Target, isoform 3 of centromere protein S: MEEEAETEEQQRFSYQQRLKAAVHYTVGCLCEEVALDKEMQFSKQTIAAISELTFRQCENFAKDLEMFASICRKRQE

Starting antibody Fv: VH: QVQLVQSGAEVKKPGASVKVSCKASGYTIGRYDHNWMRQAPGQGLEWMGWIDTEEGEITYADKFQGRVTFTLDTSISTAYMELSRLRSDDTAVYYCARMRGFTNMLEYWGQGTLVTVSS VL: DVVMTQSPLSLPVTLGQPASISCRSSQSLLDSNGILRLHWYLQKPGQSPQLLIYLAQNRYSGVPDRFSGSGSGTDFTLKISRVEAEDVGVYYCMQAVQTPFTFGQGTKLEIK

The site is largely helical. The light chain covers the target from Ser14 to Tyr25, while the heavy chain shares Tyr25 and reaches on to the acidic Glu32, a loop around Met40 and the basic Lys44. Residues are numbered sequentially along each chain, not by an antibody scheme. All structures and binding changes here are computed predictions, not measurements.

## Light-chain Ile35Leu

Q: With light-chain Ile35Leu, is binding to the target tightened or loosened?

A: Tightened, by the look of the prediction. In CDR-L1, isoleucine rests against target Lys20 and His24; leucine keeps both and also reaches Ala21. The two are equally large, so moving the branch away from the backbone probably gives a closer fit to the helix. This variant becomes the working design.

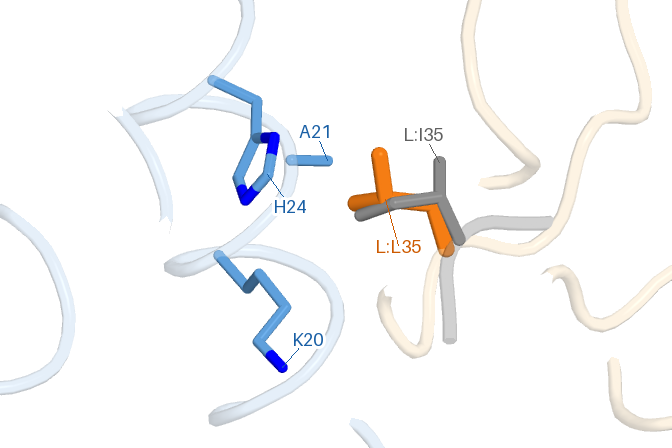
Light-chain Ile35Leu, with the old side chain in gray, the new one in orange, and target Lys20, Ala21 and His24 in blue. Only one of the repeated predictions is pictured each time, with dashes for its possible hydrogen bonds; a bond that most other predictions lack is treated as absent in the text.

## Heavy-chain Tyr32Asp

Q: How does the heavy-chain Tyr32Asp variant fare compared with the working design?

A: It is predicted to fare about equally. This CDR-H1 tyrosine touches and hydrogen-bonds to target Glu32, whereas aspartate puts a like charge beside it. New heavy-chain contacts may offset the repulsion: Arg98 forms a salt bridge with target Glu32, and Glu107 a hydrogen bond with target Tyr25. Tyrosine stays.

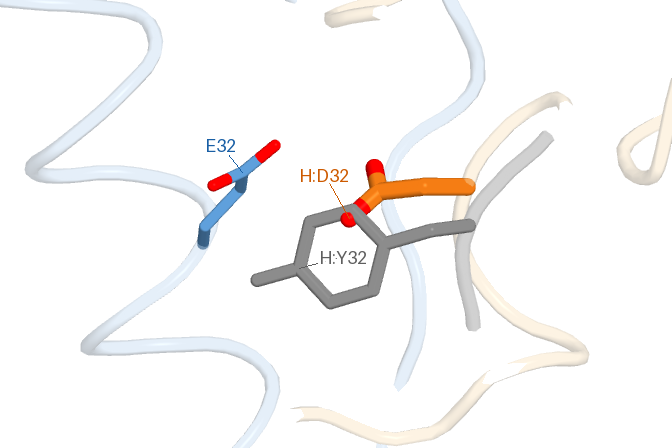
Heavy-chain Tyr32Asp beside target Glu32.

## Light-chain Asn58Phe

Q: What is the expected affinity change for light-chain Asn58Phe?

A: A predicted decrease. In CDR-L2, asparagine hydrogen-bonds to the backbone of target Arg18. Phenylalanine lies against Arg18, Ala21 and Ala22 but cannot make that bond. Heavy-chain Tyr32 also loses target Glu32, and light-chain Gly34 its backbone bond to target Gln17. The added packing apparently fails to cover these losses, and asparagine stays.

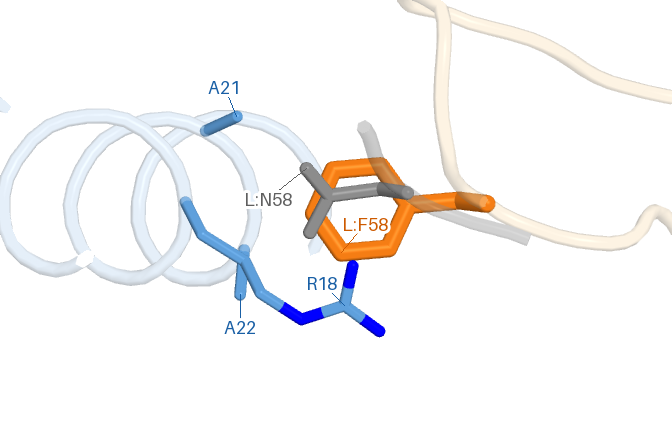
Light-chain Asn58Phe with target Arg18, Ala21 and Ala22.

## Light-chain Leu35Phe + Leu36Thr

Q: How does the light-chain Leu35Phe + Leu36Thr variant bind the target?

A: More weakly than the working design, as modelled. Phe35 keeps target Lys20 and Ala21 but loses His24, and Thr36 gives up leucine's contact with target Gln17. Among other shifts, heavy-chain Phe102 leaves target Tyr25 and Gly28 for His24. Either CDR-L1 change could be responsible, and neither is kept.

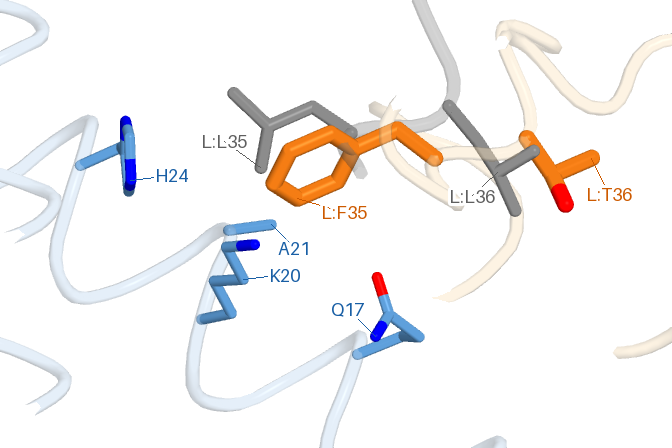
Light-chain Leu35Phe + Leu36Thr with target Gln17, Lys20, Ala21 and His24.

## Heavy-chain Thr53Ile + Arg100Lys

Q: Might heavy-chain Thr53Ile + Arg100Lys be expected to bind more poorly?

A: No; it is predicted to bind better. In CDR-H3, lysine preserves arginine's salt bridge to target Glu32 and adds packing against Tyr25, although heavy-chain Tyr32 loses its hydrogen bond to that glutamate. Position 53, in CDR-H2, has no lasting target contact before or after. The changes arrive together, so neither can take the credit alone. Both enter the working design.

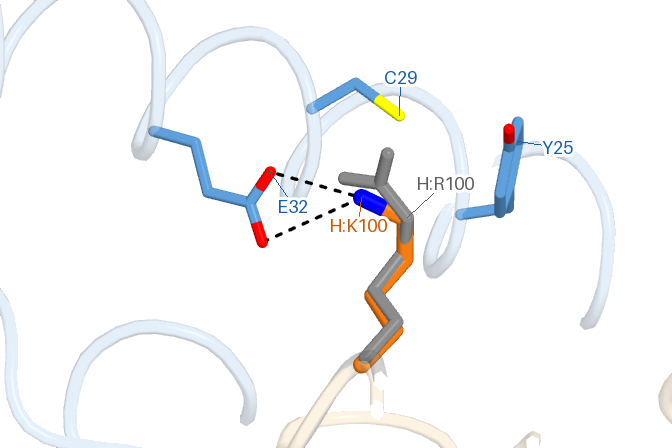
Heavy-chain Arg100Lys with target Tyr25, Cys29 and Glu32.

## Light-chain Gln57Ser

Q: Tighter or looser binding after light-chain Gln57Ser?

A: Neither, really, in the prediction. The shorter CDR-L2 side chain still touches target Arg18 but loses glutamine's hydrogen bonds to Ser14, and some contacts elsewhere fall away. New hydrogen bonds, from heavy-chain Arg31 to target Ala35 and from the heavy-chain Phe102 backbone to target His24, may compensate. Glutamine stays.

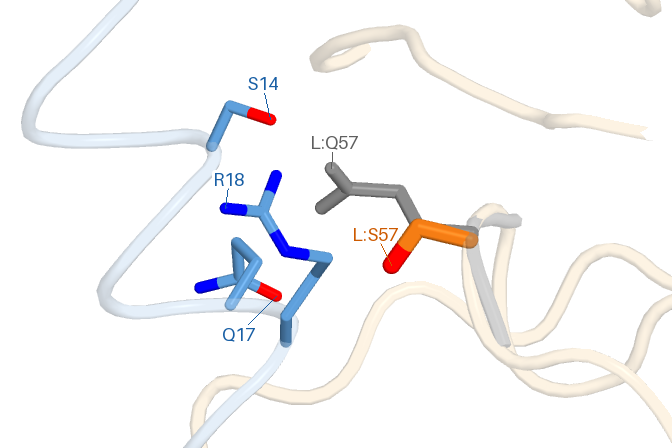
Light-chain Gln57Ser with target Ser14, Gln17 and Arg18.

## Heavy-chain Thr103Ile

Q: Does heavy-chain Thr103Ile tighten or loosen binding?

A: It tightens predicted binding. Threonine at this CDR-H3 position has no stable hold on the target, while isoleucine settles against Tyr25. Trading a hydroxyl for hydrocarbon plausibly suits the aromatic ring, enough to outweigh the lost contact between heavy-chain Tyr32 and target Glu32. The change is carried forward.

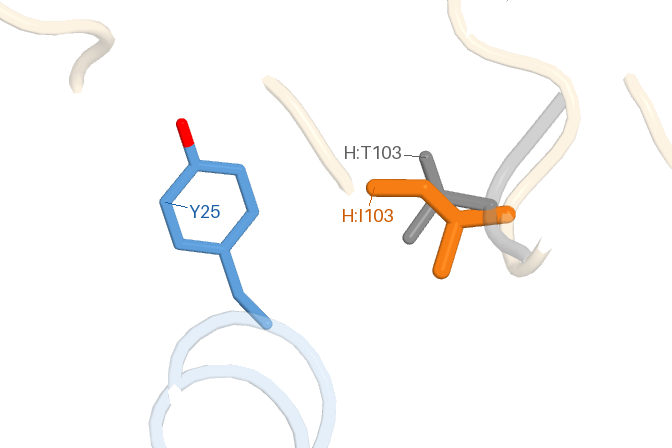
Heavy-chain Thr103Ile beside target Tyr25.

## Heavy-chain Met105Ile

Q: How does the heavy-chain Met105Ile variant fare?

A: About as well as the working design, by computation. The flexible CDR-H3 methionine lies against target Tyr25, which the shorter, branched isoleucine only grazes. Heavy-chain Tyr32 regains its contact with target Glu32, perhaps evening the balance. Methionine stays.

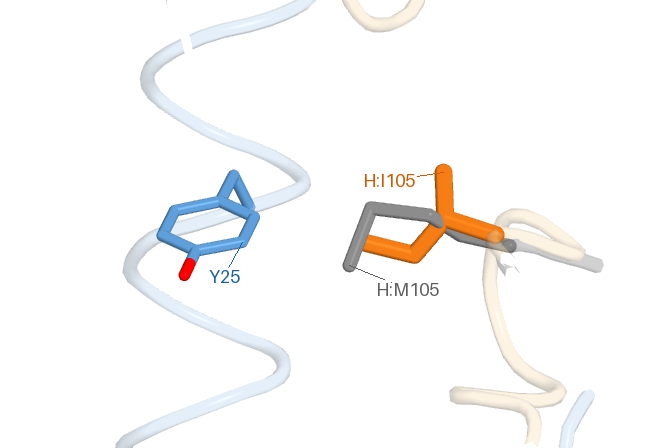
Heavy-chain Met105Ile beside target Tyr25.

## Heavy-chain Phe102Lys + light-chain Asn58Gln

Q: What affinity change is expected for heavy-chain Phe102Lys + light-chain Asn58Gln?

A: A large predicted decrease. Phe102, in CDR-H3, spans target Tyr25, Gly28, Glu32 and Ile47. Lysine retains only Ile47 of these, touching Ala48 and hydrogen-bonding to His24 instead. Gln58 trades the bond to the target's Arg18 backbone for packing against Arg18 and Ala21. Putting a charge on a largely nonpolar patch is a likely cost, but the two effects cannot be separated. Neither change is kept.

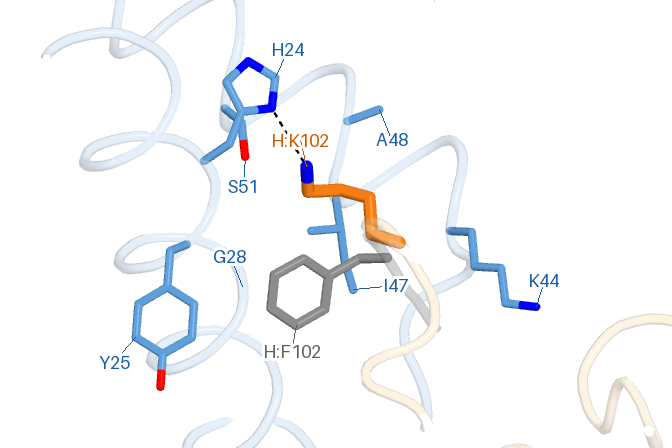
Heavy-chain Phe102Lys with target His24, Tyr25, Gly28, Lys44, Ile47, Ala48 and Ser51.

## Heavy-chain Ile103Phe

Q: How does the heavy-chain Ile103Phe variant bind compared with the working design?

A: It is predicted to bind more weakly. Phenylalanine keeps isoleucine's contact with target Tyr25 and adds His24, but neighbouring heavy-chain Phe102 comes off Tyr25. The larger ring may crowd its neighbour, a reminder that one residue can gain contacts while the interface suffers. Isoleucine stays.

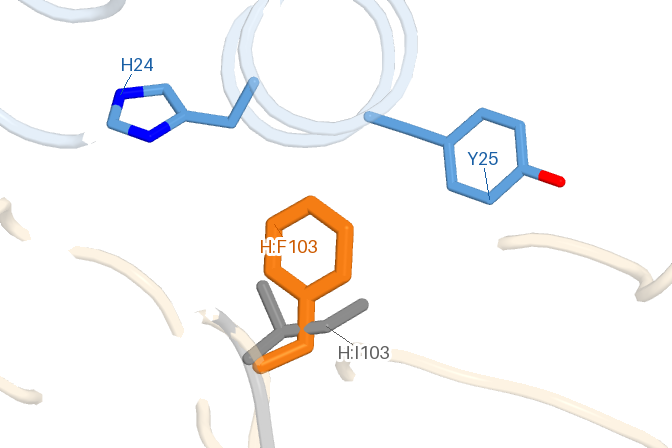
Heavy-chain Ile103Phe with target His24 and Tyr25.

## Light-chain Asn58Phe in a new setting

Q: With the heavy chain now altered, might light-chain Asn58Phe be expected to bind more poorly?

A: No; similar binding is expected. The ring again swaps a backbone hydrogen bond for packing against target Arg18, Ala21 and Ala22. This time light-chain Gln57 bonds to Arg18 and heavy-chain Phe102 reaches target Cys29, while some contacts with target Lys20 and Tyr25 disappear. The cost seems to depend on the surroundings, but neither setting yields a gain. Asparagine stays.

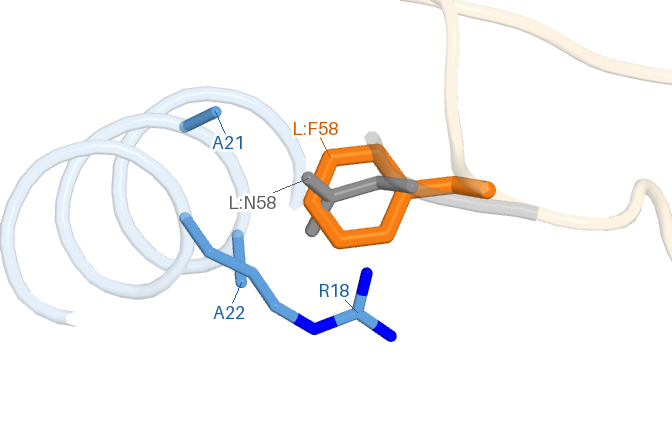
Light-chain Asn58Phe beside target Arg18, Ala21 and Ala22.

## Heavy-chain Lys100Arg

Q: Tighter or looser binding after heavy-chain Lys100Arg?

A: Neither, as modelled. The restored arginine keeps the salt bridge to target Glu32 and rests against Cys29, where lysine packs with Tyr25 and Glu32. Either positive side chain seems to serve. This hints that heavy-chain Thr53Ile contributes to the earlier paired gain, though its contacts do not explain how. Lysine stays.

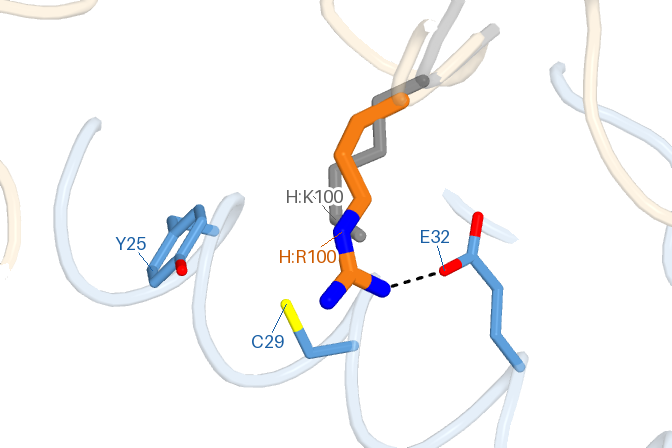
Heavy-chain Lys100Arg with target Tyr25, Cys29 and Glu32.

## Heavy-chain Arg31Asn

Q: With heavy-chain Arg31Asn, is binding tightened or loosened?

A: Loosened, going by the prediction. This CDR-H1 arginine lies along target Leu36 and hydrogen-bonds to Gln41 and the backbones of Ala35 and Met40. Asparagine merely brushes Leu36 and Gln41. Although polar, it is probably too short to bridge the helix and the loop beyond it. Arginine stays.

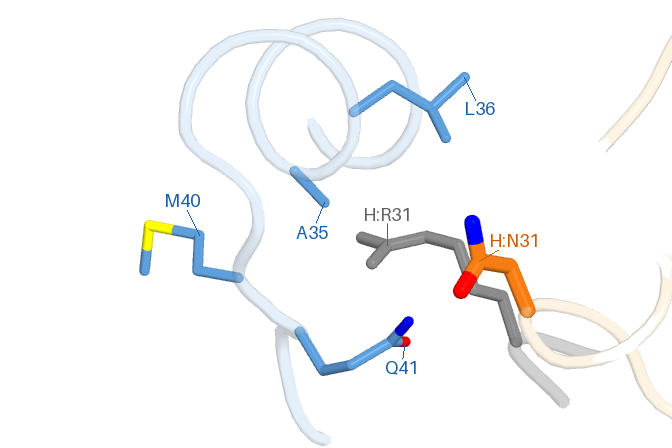
Heavy-chain Arg31Asn with target Ala35, Leu36, Met40 and Gln41.

## Light-chain Leu36His

Q: How does the light-chain Leu36His variant fare against the target?

A: Its predicted binding about equals the working design's. Leucine touches target Gln17 and bonds to it through the backbone. Histidine replaces these contacts with a side-chain hydrogen bond, while heavy-chain Tyr32 returns to target Glu32. It looks like an even exchange, and leucine stays.

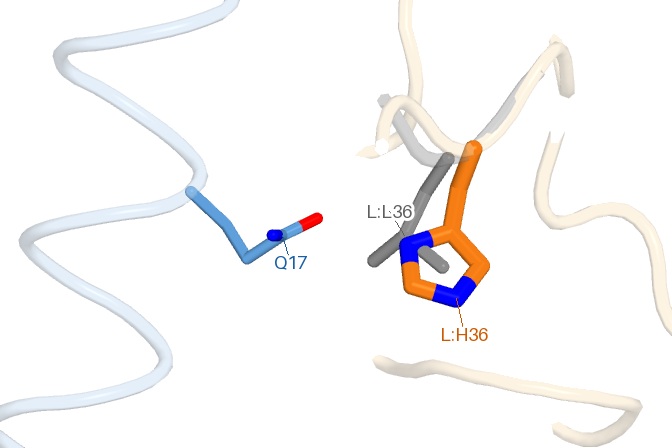
Light-chain Leu36His beside target Gln17.

## Heavy-chain Glu54Arg + light-chain Tyr54Arg

Q: What is the expected affinity change for heavy-chain Glu54Arg + light-chain Tyr54Arg?

A: A steep computed decrease. The CDR-H2 glutamate sits against target Ser43 and Lys44 and bonds to the Lys44 backbone; arginine bonds to the Phe42 backbone instead. In the light-chain framework, arginine meets target Tyr25 as tyrosine does, but heavy-chain Met105 loses that ring. Charge reversal near Lys44 and the loss of an aromatic partner for Tyr25 could each hurt. Both changes are dropped.

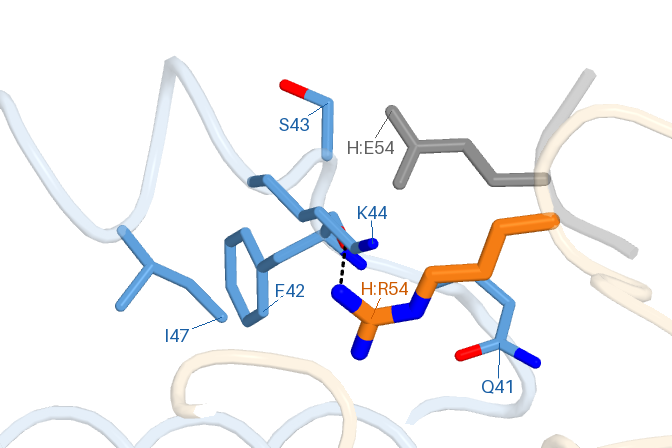
Heavy-chain Glu54Arg with target Gln41, Phe42, Ser43, Lys44 and Ile47.

## Heavy-chain Glu54Tyr + light-chain Tyr54Ser

Q: How does the heavy-chain Glu54Tyr + light-chain Tyr54Ser variant bind?

A: Far more weakly than the working design, in the prediction. The new tyrosine still touches target Ser43 and Lys44 but lacks glutamate's hydrogen bond. Lys44 also loses its salt bridge to heavy-chain Asp33, though it gains a bond to the heavy-chain Gly101 backbone. The small serine hardly reaches target Tyr25. Again an acid and an aromatic partner go together, so blame cannot be divided. Neither change is kept.

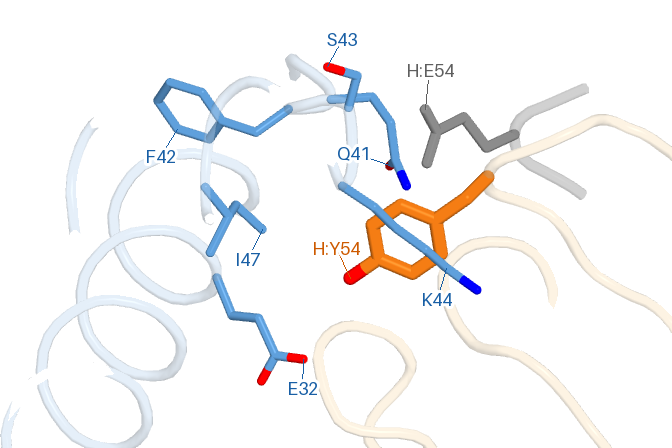
Heavy-chain Glu54Tyr with target Glu32, Gln41, Phe42, Ser43, Lys44 and Ile47.

## Light-chain Leu36Ser

Q: Might the light-chain Leu36Ser variant be expected to bind more poorly?

A: No; predicted binding is similar. Serine lets go of target Gln17, while heavy-chain Lys100 gains contact with target Cys29. Leucine's hold on Gln17 thus seems dispensable, which casts suspicion on Leu35Phe in the earlier light-chain pair without proving it responsible. Leucine stays.

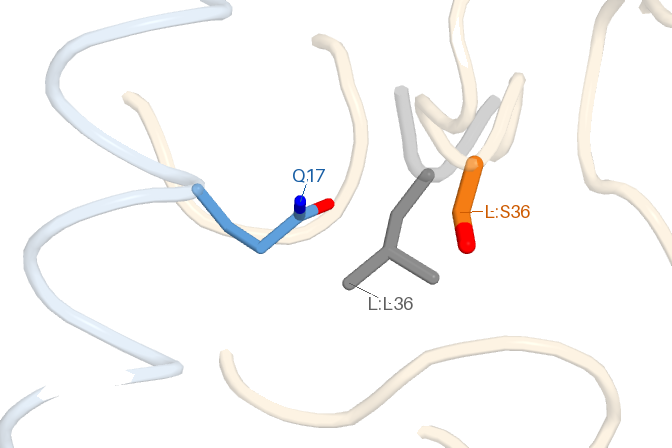
Light-chain Leu36Ser beside target Gln17.

## The final design and what the target favors

The best design overall carries light-chain Ile35Leu and heavy-chain Thr53Ile + Arg100Lys + Thr103Ile. It is predicted to bind far better than the start, with moderate confidence in the modelled interface.

Final sequence: VH: QVQLVQSGAEVKKPGASVKVSCKASGYTIGRYDHNWMRQAPGQGLEWMGWIDIEEGEITYADKFQGRVTFTLDTSISTAYMELSRLRSDDTAVYYCARMKGFINMLEYWGQGTLVTVSS VL: DVVMTQSPLSLPVTLGQPASISCRSSQSLLDSNGLLRLHWYLQKPGQSPQLLIYLAQNRYSGVPDRFSGSGSGTDFTLKISRVEAEDVGVYYCMQAVQTPFTFGQGTKLEIK

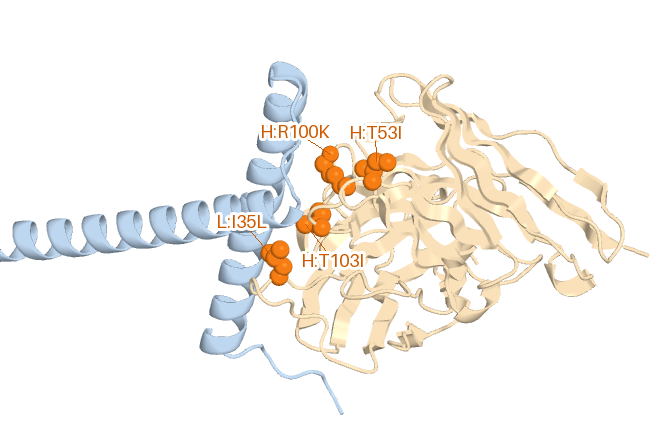
The final complex, with the target in pale blue, the binder in pale orange and side chains that differ from the start as orange spheres.

The predictions favor a well-fitted nonpolar cluster around target Tyr25, supplied by heavy-chain Phe102, Ile103 and Met105 and light-chain Tyr54. Fit seems to count for more than bulk: isoleucine outranks both threonine and phenylalanine at heavy-chain 103, and leucine outranks isoleucine at light-chain 35, facing target Lys20, Ala21 and His24.

Around that cluster, they favor matched charges and hydrogen bonds. Target Glu32 pairs with lysine or arginine at heavy-chain 100, and target Lys44 is met by the acidic heavy-chain Asp33, Asp52 and Glu54. The long arginine at heavy-chain 31 and asparagine at light-chain 58 bond to the target's backbone. Light-chain 36 and 57 and heavy-chain 32 and 105 tolerate the single changes tried.

The predictions argue against shortening heavy-chain Arg31 or placing a ring at heavy-chain 103, and show no benefit from one at light-chain 58. The largest predicted losses, all from paired changes, counsel against putting a charge at heavy-chain 102 or giving up heavy-chain Glu54 together with light-chain Tyr54.